# Single-Residue Edits in a Nanobody Directed at an ACT Domain-Containing Protein

## The sequences and the site

The target was an ACT domain-containing protein from *Peptoniphilus*; the sequence used may be one domain of a longer protein. The binder was a nanobody of 117 residues, and both chains were numbered sequentially from their first residue.

Target sequence: MKAVINIVGKDKVGIVHKSTGLLVKYGINIVDINQTIIDGYFNMIMIVDISKMSGSFDDLIHDYGKLEREIEVKIKVMHEDIFNAMHII

Starting nanobody: QVQLVESGGGLVQAGGSLRLSCAASGIPFKLVAMAWYRQDPGKQRALVARILLDVLTKYDDSVKGRFTISRDNAKNTVHLQMNSLKPEDTAVYYCNAFDLQYGRNYWGQGTQVTVSS

In silico complex, binder last:
């Protein structure tokens, strides 16, 4: 069971540290990660394993929402089921 | 600007194989979901396979075990290896790129796959 986390914003000290710190809080391992700078903005995608996480997925979403506001970035959190059910027309 | 160009389609006998390729340009390739869709006459496009990074994949049940999606990030190319082809696999196949952050879709022109009995 996996989730996708996408973070976009102006490059700031500690974005990676703070975003991965929330994963540690819930005991979530990173499966894959890619990052780059696009038009002067930091962009990162993480695929994480939530199968053994402590707490609820809703709590994780809430905490990323707080982080989004704290460091002024855009964060999207998507459960694997949503990714698997996407239909694009 | 953004271009997705499919190749590798054609006519093949049942039981045969084809490898579809989609070359992407003008897009941050590593940061988008890449997919193959099929379209039958008079129907909406249906997902065949999707890949994000190298690890998150989704296959339609009808193609599991026969088709494999892969991506080559060095060449900005996504592939669909189509094995054990059946007449039912006959369709136009489209490459798709989807930006998860902004919800933008990009489509190729489509490539015809025809499987004869």
């Amino acid at each position: 069971m996996k989730a996708v986390i996408n973070i976009v914003g102006k490059d700031k000290v500690g974005i990676v540290h703070k975003s991965t710190g929330l994963l540690v809080k819930y005991g979530i391992n990173i499966v894959d990660i890619n990052q780059t700078i696009i038009d002067g903005y930091f962009n990162m995608i993480m695929i994480v394993d939530i199968s053994k996480m402590s707490g609820s997925f809703d709590d994780l979403i809430h905490d990323y929402g707080k982080l989004e506001r704290e460091i002024e970035v855009k964060i999207k959190v998507m459960h694997e089921d949503i990714f698997n059910a996407m239909h694009i027309i | 600007q953004v271009q997705l160009v499919e190749s590798g389609g054609g006519l093949v006998q049942a039981g045969g194989s084809l490898r579809l390729s989609c070359a992407a340009s003008g897009i941050p390739f590593k940061l988008v979901a890449m997919a193959w869709y099929r379209q039958d006459p008079g129907k909406q496009r249906a997902l065949v396979a999707r890949i994000l990074l190298d690890v998150l994949t989704k296959y339609d049940d009808s193609v599991k075990g026969r088709f494999t999606i892969s991506r080559d990030n060095a060449k900005n190319t996504v592939h669909l290896q189509m094995n054990s082809l059946k007449p039912e696999d006959t369709a136009v196949y489209y490459c798709n790129a989807f930006d998860l952050q902004y919800g933008r879709n990009y489509w190729g022109q489509g490539t015809q796959v025809t499987v004869s009995s």

The site on the target combined three surfaces. Its strands presented an apolar patch (V4, V8, V31, I33, I38, I45 and I47) interspersed with polar and charged residues (N6, D32, N34, T36, N43 and K76). A helix contributed E80, F83 and N84, and the C-terminal loop added M86, H87, I88 and I89.

In the starting design, CDR1 of the nanobody reached the strands through P28, K30 and L31. CDR2 covered the centre of the site: L52, L53, V55 and L56 lay against the apolar patch, while R50 hydrogen-bonded through its side chain to the backbone of the target's F83 and M86. CDR3 approached the remaining strand residues and the C-terminal loop through F98, L100, Q101 and N105.

Structures and effects alike were computed, the effects being judged from the modelled interfaces, and nothing was tested by experiment. Each variant was built on the best design so far, here called the baseline, and an edit was carried forward only when it improved predicted binding.

## 1. L100Q

The first edit replaced a leucine in CDR3 of the nanobody with glutamine. In the baseline, L100 made an apolar contact with the target's M78.

Predicted binding was reduced, and the baseline stayed as it was. The variant could not be placed reliably on the target, so no new contacts could be read. A likely reason was the exchange of an apolar side chain for a polar one beside methionine.

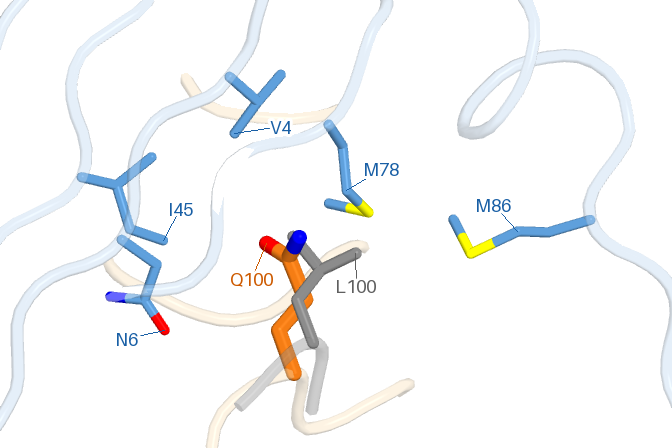
Close-up of L100Q, with the old side chain in gray, the new one in orange and target residues V4, N6, I45, M78 and M86 in blue. These views use one predicted model apiece and draw its polar contacts as dashes; only those that persist from model to model count as bonds in the text.

## 2. L31Q

This edit, in CDR1, also exchanged leucine for glutamine. L31 had rested against T36, N43 and I45 on the target's strands.

Predicted affinity was essentially unchanged, and the edit was not retained. Q31 kept its contacts with T36 and I45 but no longer touched N43. Elsewhere, the backbones of the nanobody's D54 and Q101 gained hydrogen bonds to D32 and K76, while Q101 lost its contact with N6. The mixed surroundings, part polar and part apolar, may have made glutamine tolerable here.

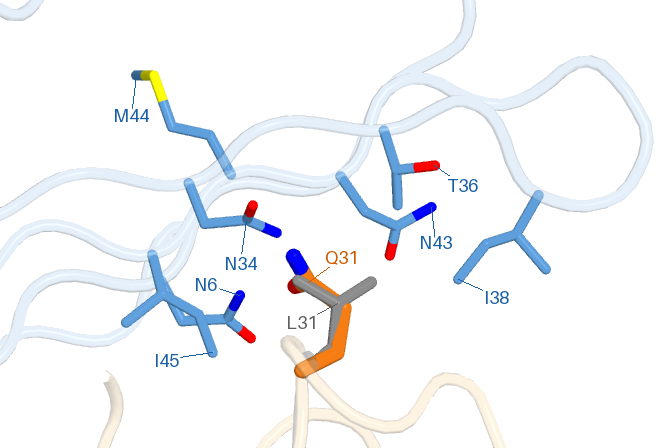
Close-up of L31Q with target residues N6, N34, T36, I38, N43, M44 and I45.

## 3. Q101S

Here a glutamine in CDR3 was shortened to serine. Q101 had lain against N6 and V8 of the target without a hydrogen bond to either.

The edit was favored by the calculation and became part of the baseline. S101 hydrogen-bonded to N6 and N43, and its backbone formed a further hydrogen bond to K76, as did the backbone of the neighbouring L100. The small hydroxyl side chain probably suited this polar part of the strands better than the longer glutamine did.

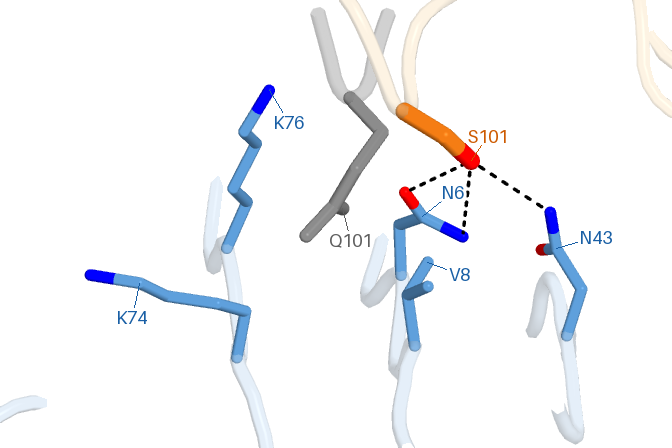
Close-up of Q101S with target residues N6, V8, N43, K74 and K76.

## 4. R104V

The fourth variant exchanged a charged arginine in CDR3 for the smaller, apolar valine. R104 had no lasting contact with the target.

Predicted binding was unchanged, so the baseline kept its arginine. V104 made no lasting contact either, which agreed with the position lying outside the modelled interface.

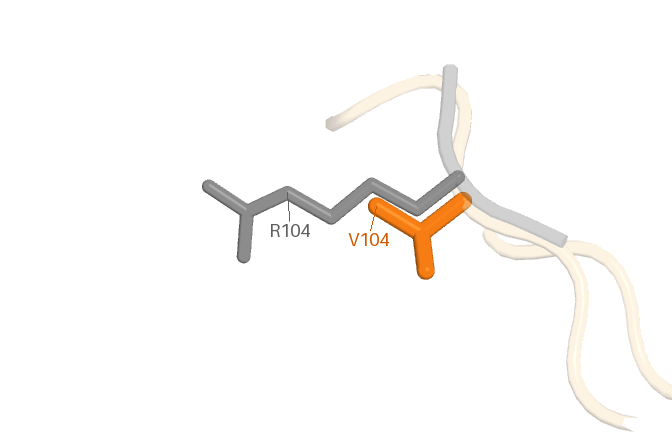
Close-up of R104V, where no target residue is close enough to be drawn.

## 5. V32A

In CDR1, valine was trimmed to alanine. V32 did not touch the target in any lasting way, although its neighbours K30 and L31 did.

The edit was expected to enhance affinity, and it was carried forward. A32 made no contact of its own, so any benefit had to be indirect. The side chain of K30 now hydrogen-bonded to the backbone of the target's Q35, R50 touched M86, and W107 reached I89, whereas L100 lost its contacts with M78 and F83. The contacts did not show how a smaller residue at position 32 led to these changes.

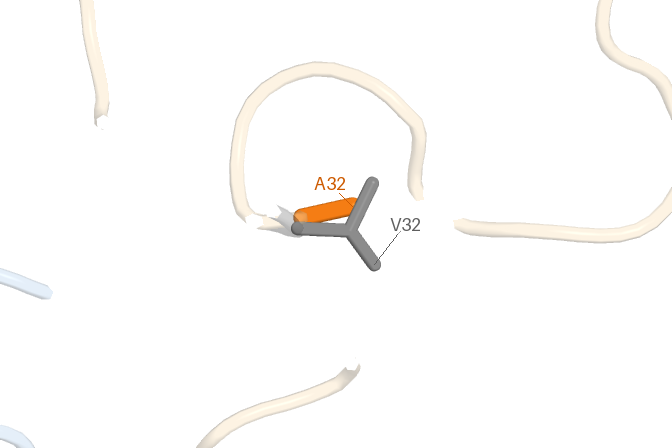
Close-up of V32A, where no target residue is close enough to be drawn.

## 6. L52I

This edit exchanged leucine for its isomer isoleucine in the middle of CDR2. L52 sat among V4, I45 and F83, where the target's strands met its helix.

Predicted affinity fell sharply, and L52 was kept. No trustworthy placement was obtained for the variant, so its contacts remained unknown. Since the two side chains are equally apolar and have the same number of atoms, the difference probably lay in their shape.

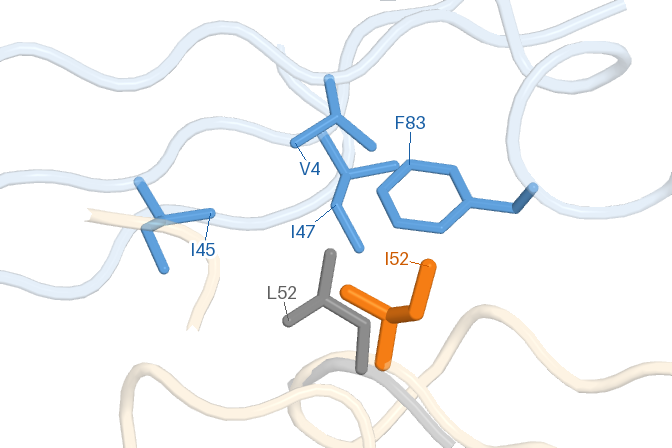
Close-up of L52I with target residues V4, I45, I47 and F83.

## 7. K30Y

At position 30 in CDR1, lysine was replaced by tyrosine. K30 lay against N34 and hydrogen-bonded through its side chain to the backbone of Q35.

The calculation strongly disfavored the edit, and the baseline was unaltered. Y30 still lay against N34, but the hydrogen bond to Q35 was gone. Its loss was a plausible cause of the decline, since the contact with N34 survived.

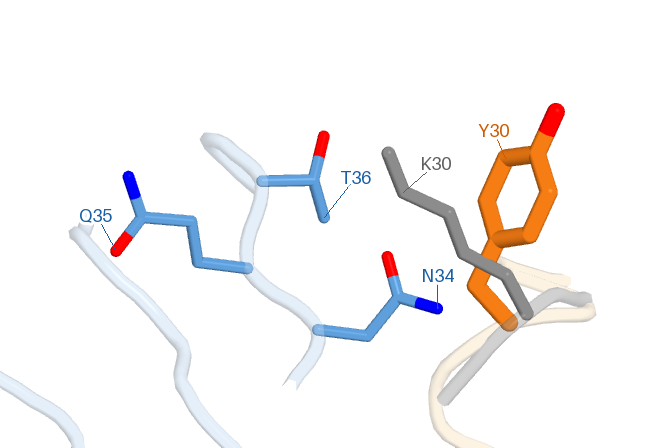
Close-up of K30Y with target residues N34, Q35 and T36.

## 8. K30H

The same lysine was next replaced by histidine, with the same two interactions at stake: the contact with N34 and the hydrogen bond to the backbone of Q35.

Predicted binding was again greatly reduced, and K30 remained. H30 touched both N34 and T36, and L100 regained a contact with F83, yet the hydrogen bond to Q35 was missing once more. As with tyrosine, the added contacts apparently did not make up for that loss.

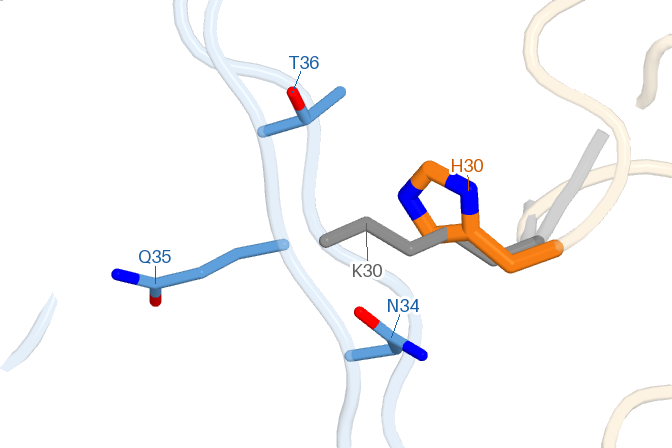
Close-up of K30H with target residues N34, Q35 and T36.

## 9. L100T

Position 100 in CDR3 was edited again, this time from leucine to threonine. In the baseline of this stage, L100 was held to the target by a hydrogen bond from its backbone to K76.

The edit was expected to reduce affinity by a large margin and was not adopted. T100 touched I45, but the backbone hydrogen bond to K76 disappeared, as did the one between the backbone of S101 and N6. The smaller, more polar side chain may have failed to hold this stretch of the loop in place, which would also be compatible with the result for glutamine.

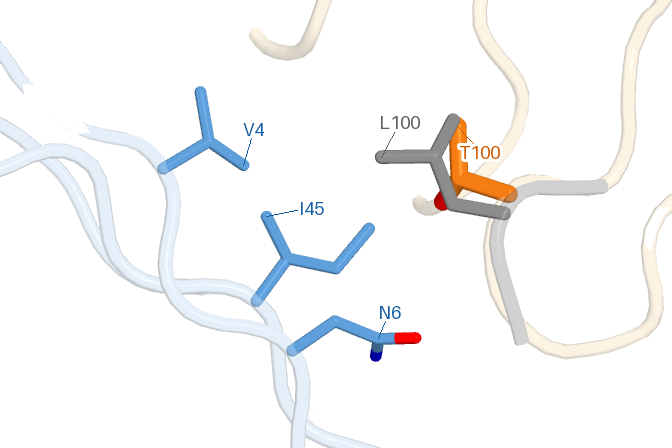
Close-up of L100T with target residues V4, N6 and I45.

## 10. N105I

Near the end of CDR3, the polar asparagine N105 was replaced by isoleucine. N105 had lain against I88 in the target's C-terminal loop.

Predicted binding was improved, and the edit entered the baseline. I105 touched the same isoleucine, now as one apolar side chain against another, which was the likeliest source of the gain. In addition, Y102 formed a hydrogen bond to N43, while R50 lost its contact with M86.

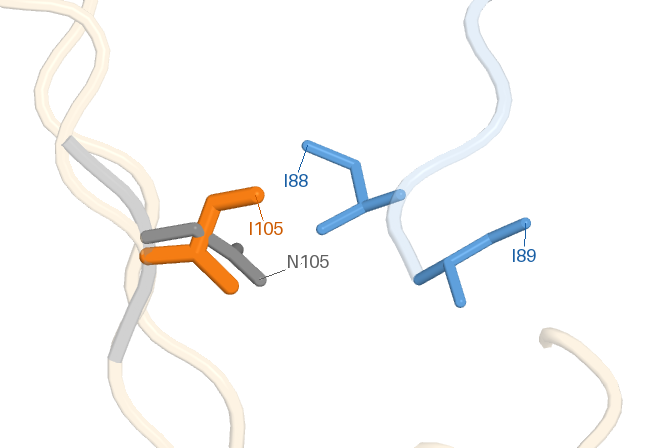
Close-up of N105I with target residues I88 and I89.

## 11. L53F

In CDR2, leucine was enlarged to phenylalanine. L53 was in contact with D32, I33, I45 and I47.

Predicted affinity dropped by a wide margin, and the leucine stayed. F53 still touched D32, I45 and I47, and it exchanged I33 for N34. The losses lay around it: the hydrogen bond from R50 to the backbone of F83, the contact between L52 and I45, and the hydrogen bond from the backbone of D54 to D32. The bulkier ring probably fitted only by disturbing its neighbours.

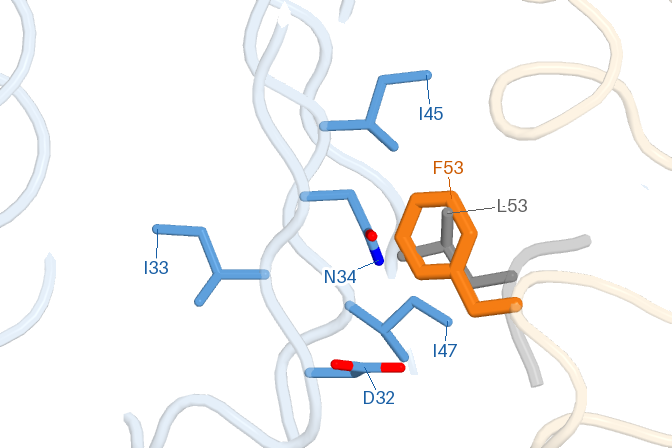
Close-up of L53F with target residues D32, I33, N34, I45 and I47.

## 12. L31Y

Position 31 in CDR1, earlier tried with glutamine, now received a tyrosine. L31 touched N34, T36, N43 and I45 in the current baseline.

The variant was heavily disfavored by the calculation, and L31 was retained. The model gave no dependable position for it on the target. Because glutamine had been tolerated here, polarity alone was an unlikely explanation, and the bulk of the aromatic ring was a better candidate.

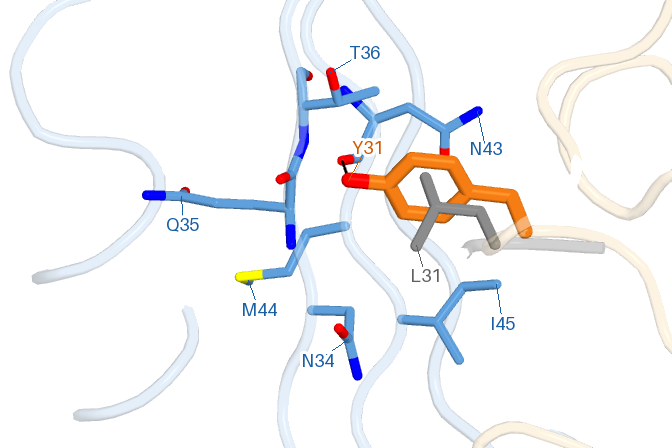
Close-up of L31Y with target residues N34, Q35, T36, N43, M44 and I45.

## 13. V55Y

This edit put tyrosine in place of a small valine in CDR2. V55 lay against V31, D32 and I47.

A large reduction in predicted binding followed, and the valine was kept. Once more the variant had no reliable placement, so its contacts could not be compared. Tyrosine was probably too large for a space that valine had filled.

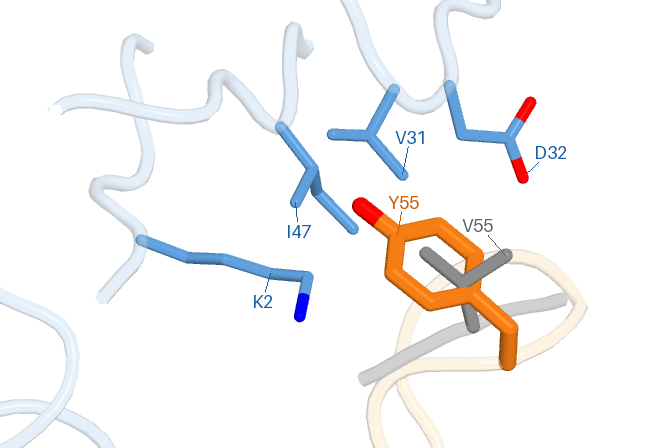
Close-up of V55Y, laid onto the earlier design's pose, with target residues K2, V31, D32 and I47.

## 14. P28M

At the start of CDR1, proline was exchanged for the longer, flexible methionine. P28 touched a single target residue, I38.

Predicted affinity neither rose nor fell appreciably, and the baseline kept its proline. M28 held on to I38 and also reached T36 and N43. These extra contacts brought no predicted gain, perhaps because two of the three partners were polar.

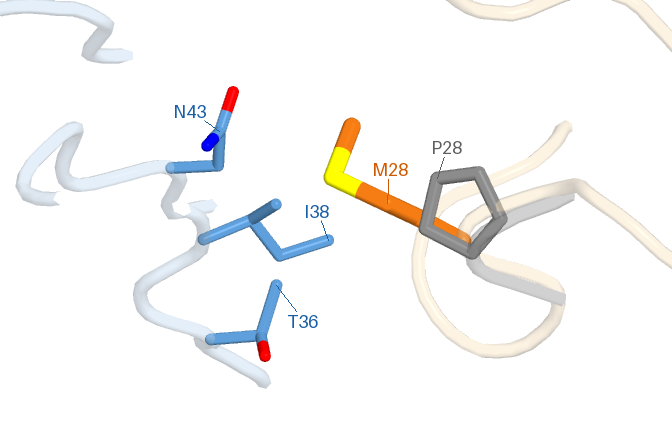
Close-up of P28M with target residues T36, I38 and N43.

## 15. D54Y

Here the negatively charged D54 in CDR2 was replaced by tyrosine. The backbone of D54 hydrogen-bonded to the target's D32, but its side chain placed a second negative charge close to that aspartate.

Predicted affinity rose, and the edit was carried forward. Y54 preserved the backbone hydrogen bond to D32. With the bond unchanged, relief from the repulsion between like charges was the most likely explanation.

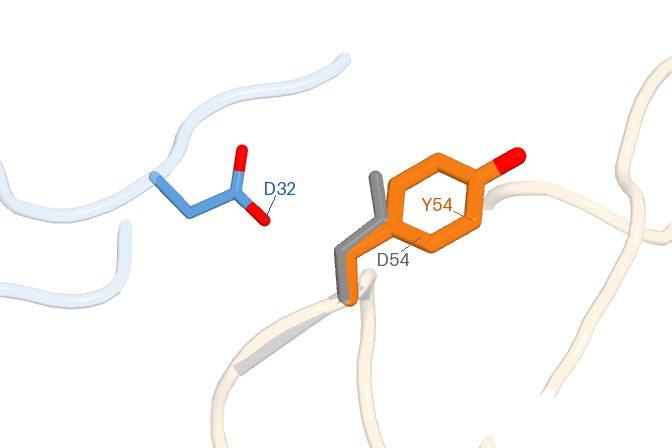
Close-up of D54Y with target residue D32.

## 16. P28Y

Position 28 in CDR1 was edited once more, from proline to tyrosine. As before, P28 had only its contact with I38.

Predicted binding was reduced, and the proline remained. Y28 touched I38 just as proline had, so the contacts did not explain the decline.

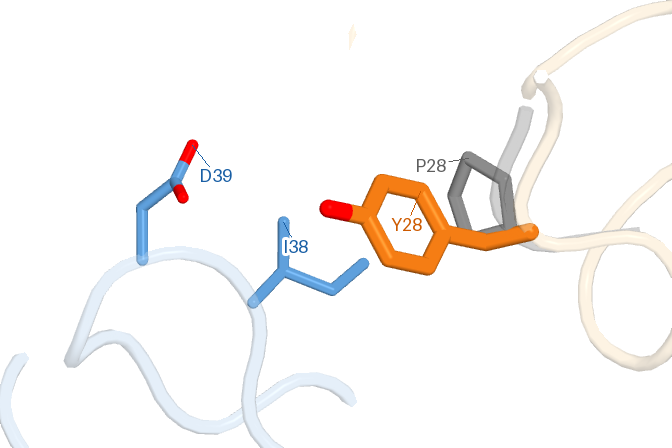
Close-up of P28Y with target residues I38 and D39.

## The final design

The best design overall was the variant from section 15, which combined Q101S, V32A, N105I and D54Y. Its predicted binding was far better than that of the starting nanobody, and its modelled interface was a confident one.

Final nanobody: QVQLVESGGGLVQAGGSLRLSCAASGIPFKLAAMAWYRQDPGKQRALVARILLYVLTKYDDSVKGRFTISRDNAKNTVHLQMNSLKPEDTAVYYCNAFDLSYGRIYWGQGTQVTVSS

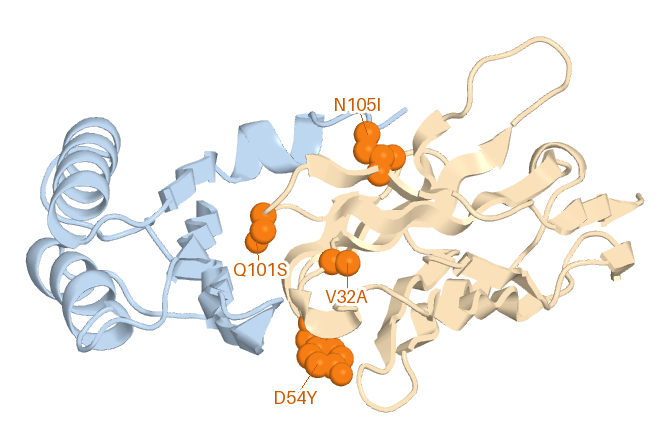
The whole final complex, with the target in pale blue, the binder in pale orange and the side chains that differ from the start as orange spheres.

## What this target asked of a binder

The predictions favored an apolar core in CDR2 that matched the target's strands closely. L52, L53 and V55 lay against V4, I33, I45, I47, V31 and F83, and every edit tried at these positions was strongly disfavored, even the exchange of leucine for isoleucine. Apolar character was therefore not enough; size and shape seemed to matter as well, and aromatic rings at positions 53 and 55 were best avoided. R50 and L56 also contributed contacts in this region but were never edited, so their importance remained untested.

In CDR1, position 30 called for a lysine that could hydrogen-bond to the backbone of Q35; tyrosine and histidine both lost that bond. Position 31 accepted leucine or glutamine but not tyrosine. Position 28 accepted proline or methionine against I38, while tyrosine was disfavored. The gain from alanine at position 32 was indirect and unexplained, and so offered a weaker guide.

In CDR3, the predictions favored leucine at position 100 over glutamine or threonine, a small hydroxyl side chain at position 101 facing N6 and N43, and an apolar residue at position 105 against I88. Next to D32, a negative charge at position 54 was better removed, provided that the backbone hydrogen bond was kept.

Each of these preferences rested on only one to three replacements, and most were tested in a single baseline. They described what the calculations favored, and whether any of these nanobodies binds the target remained unknown.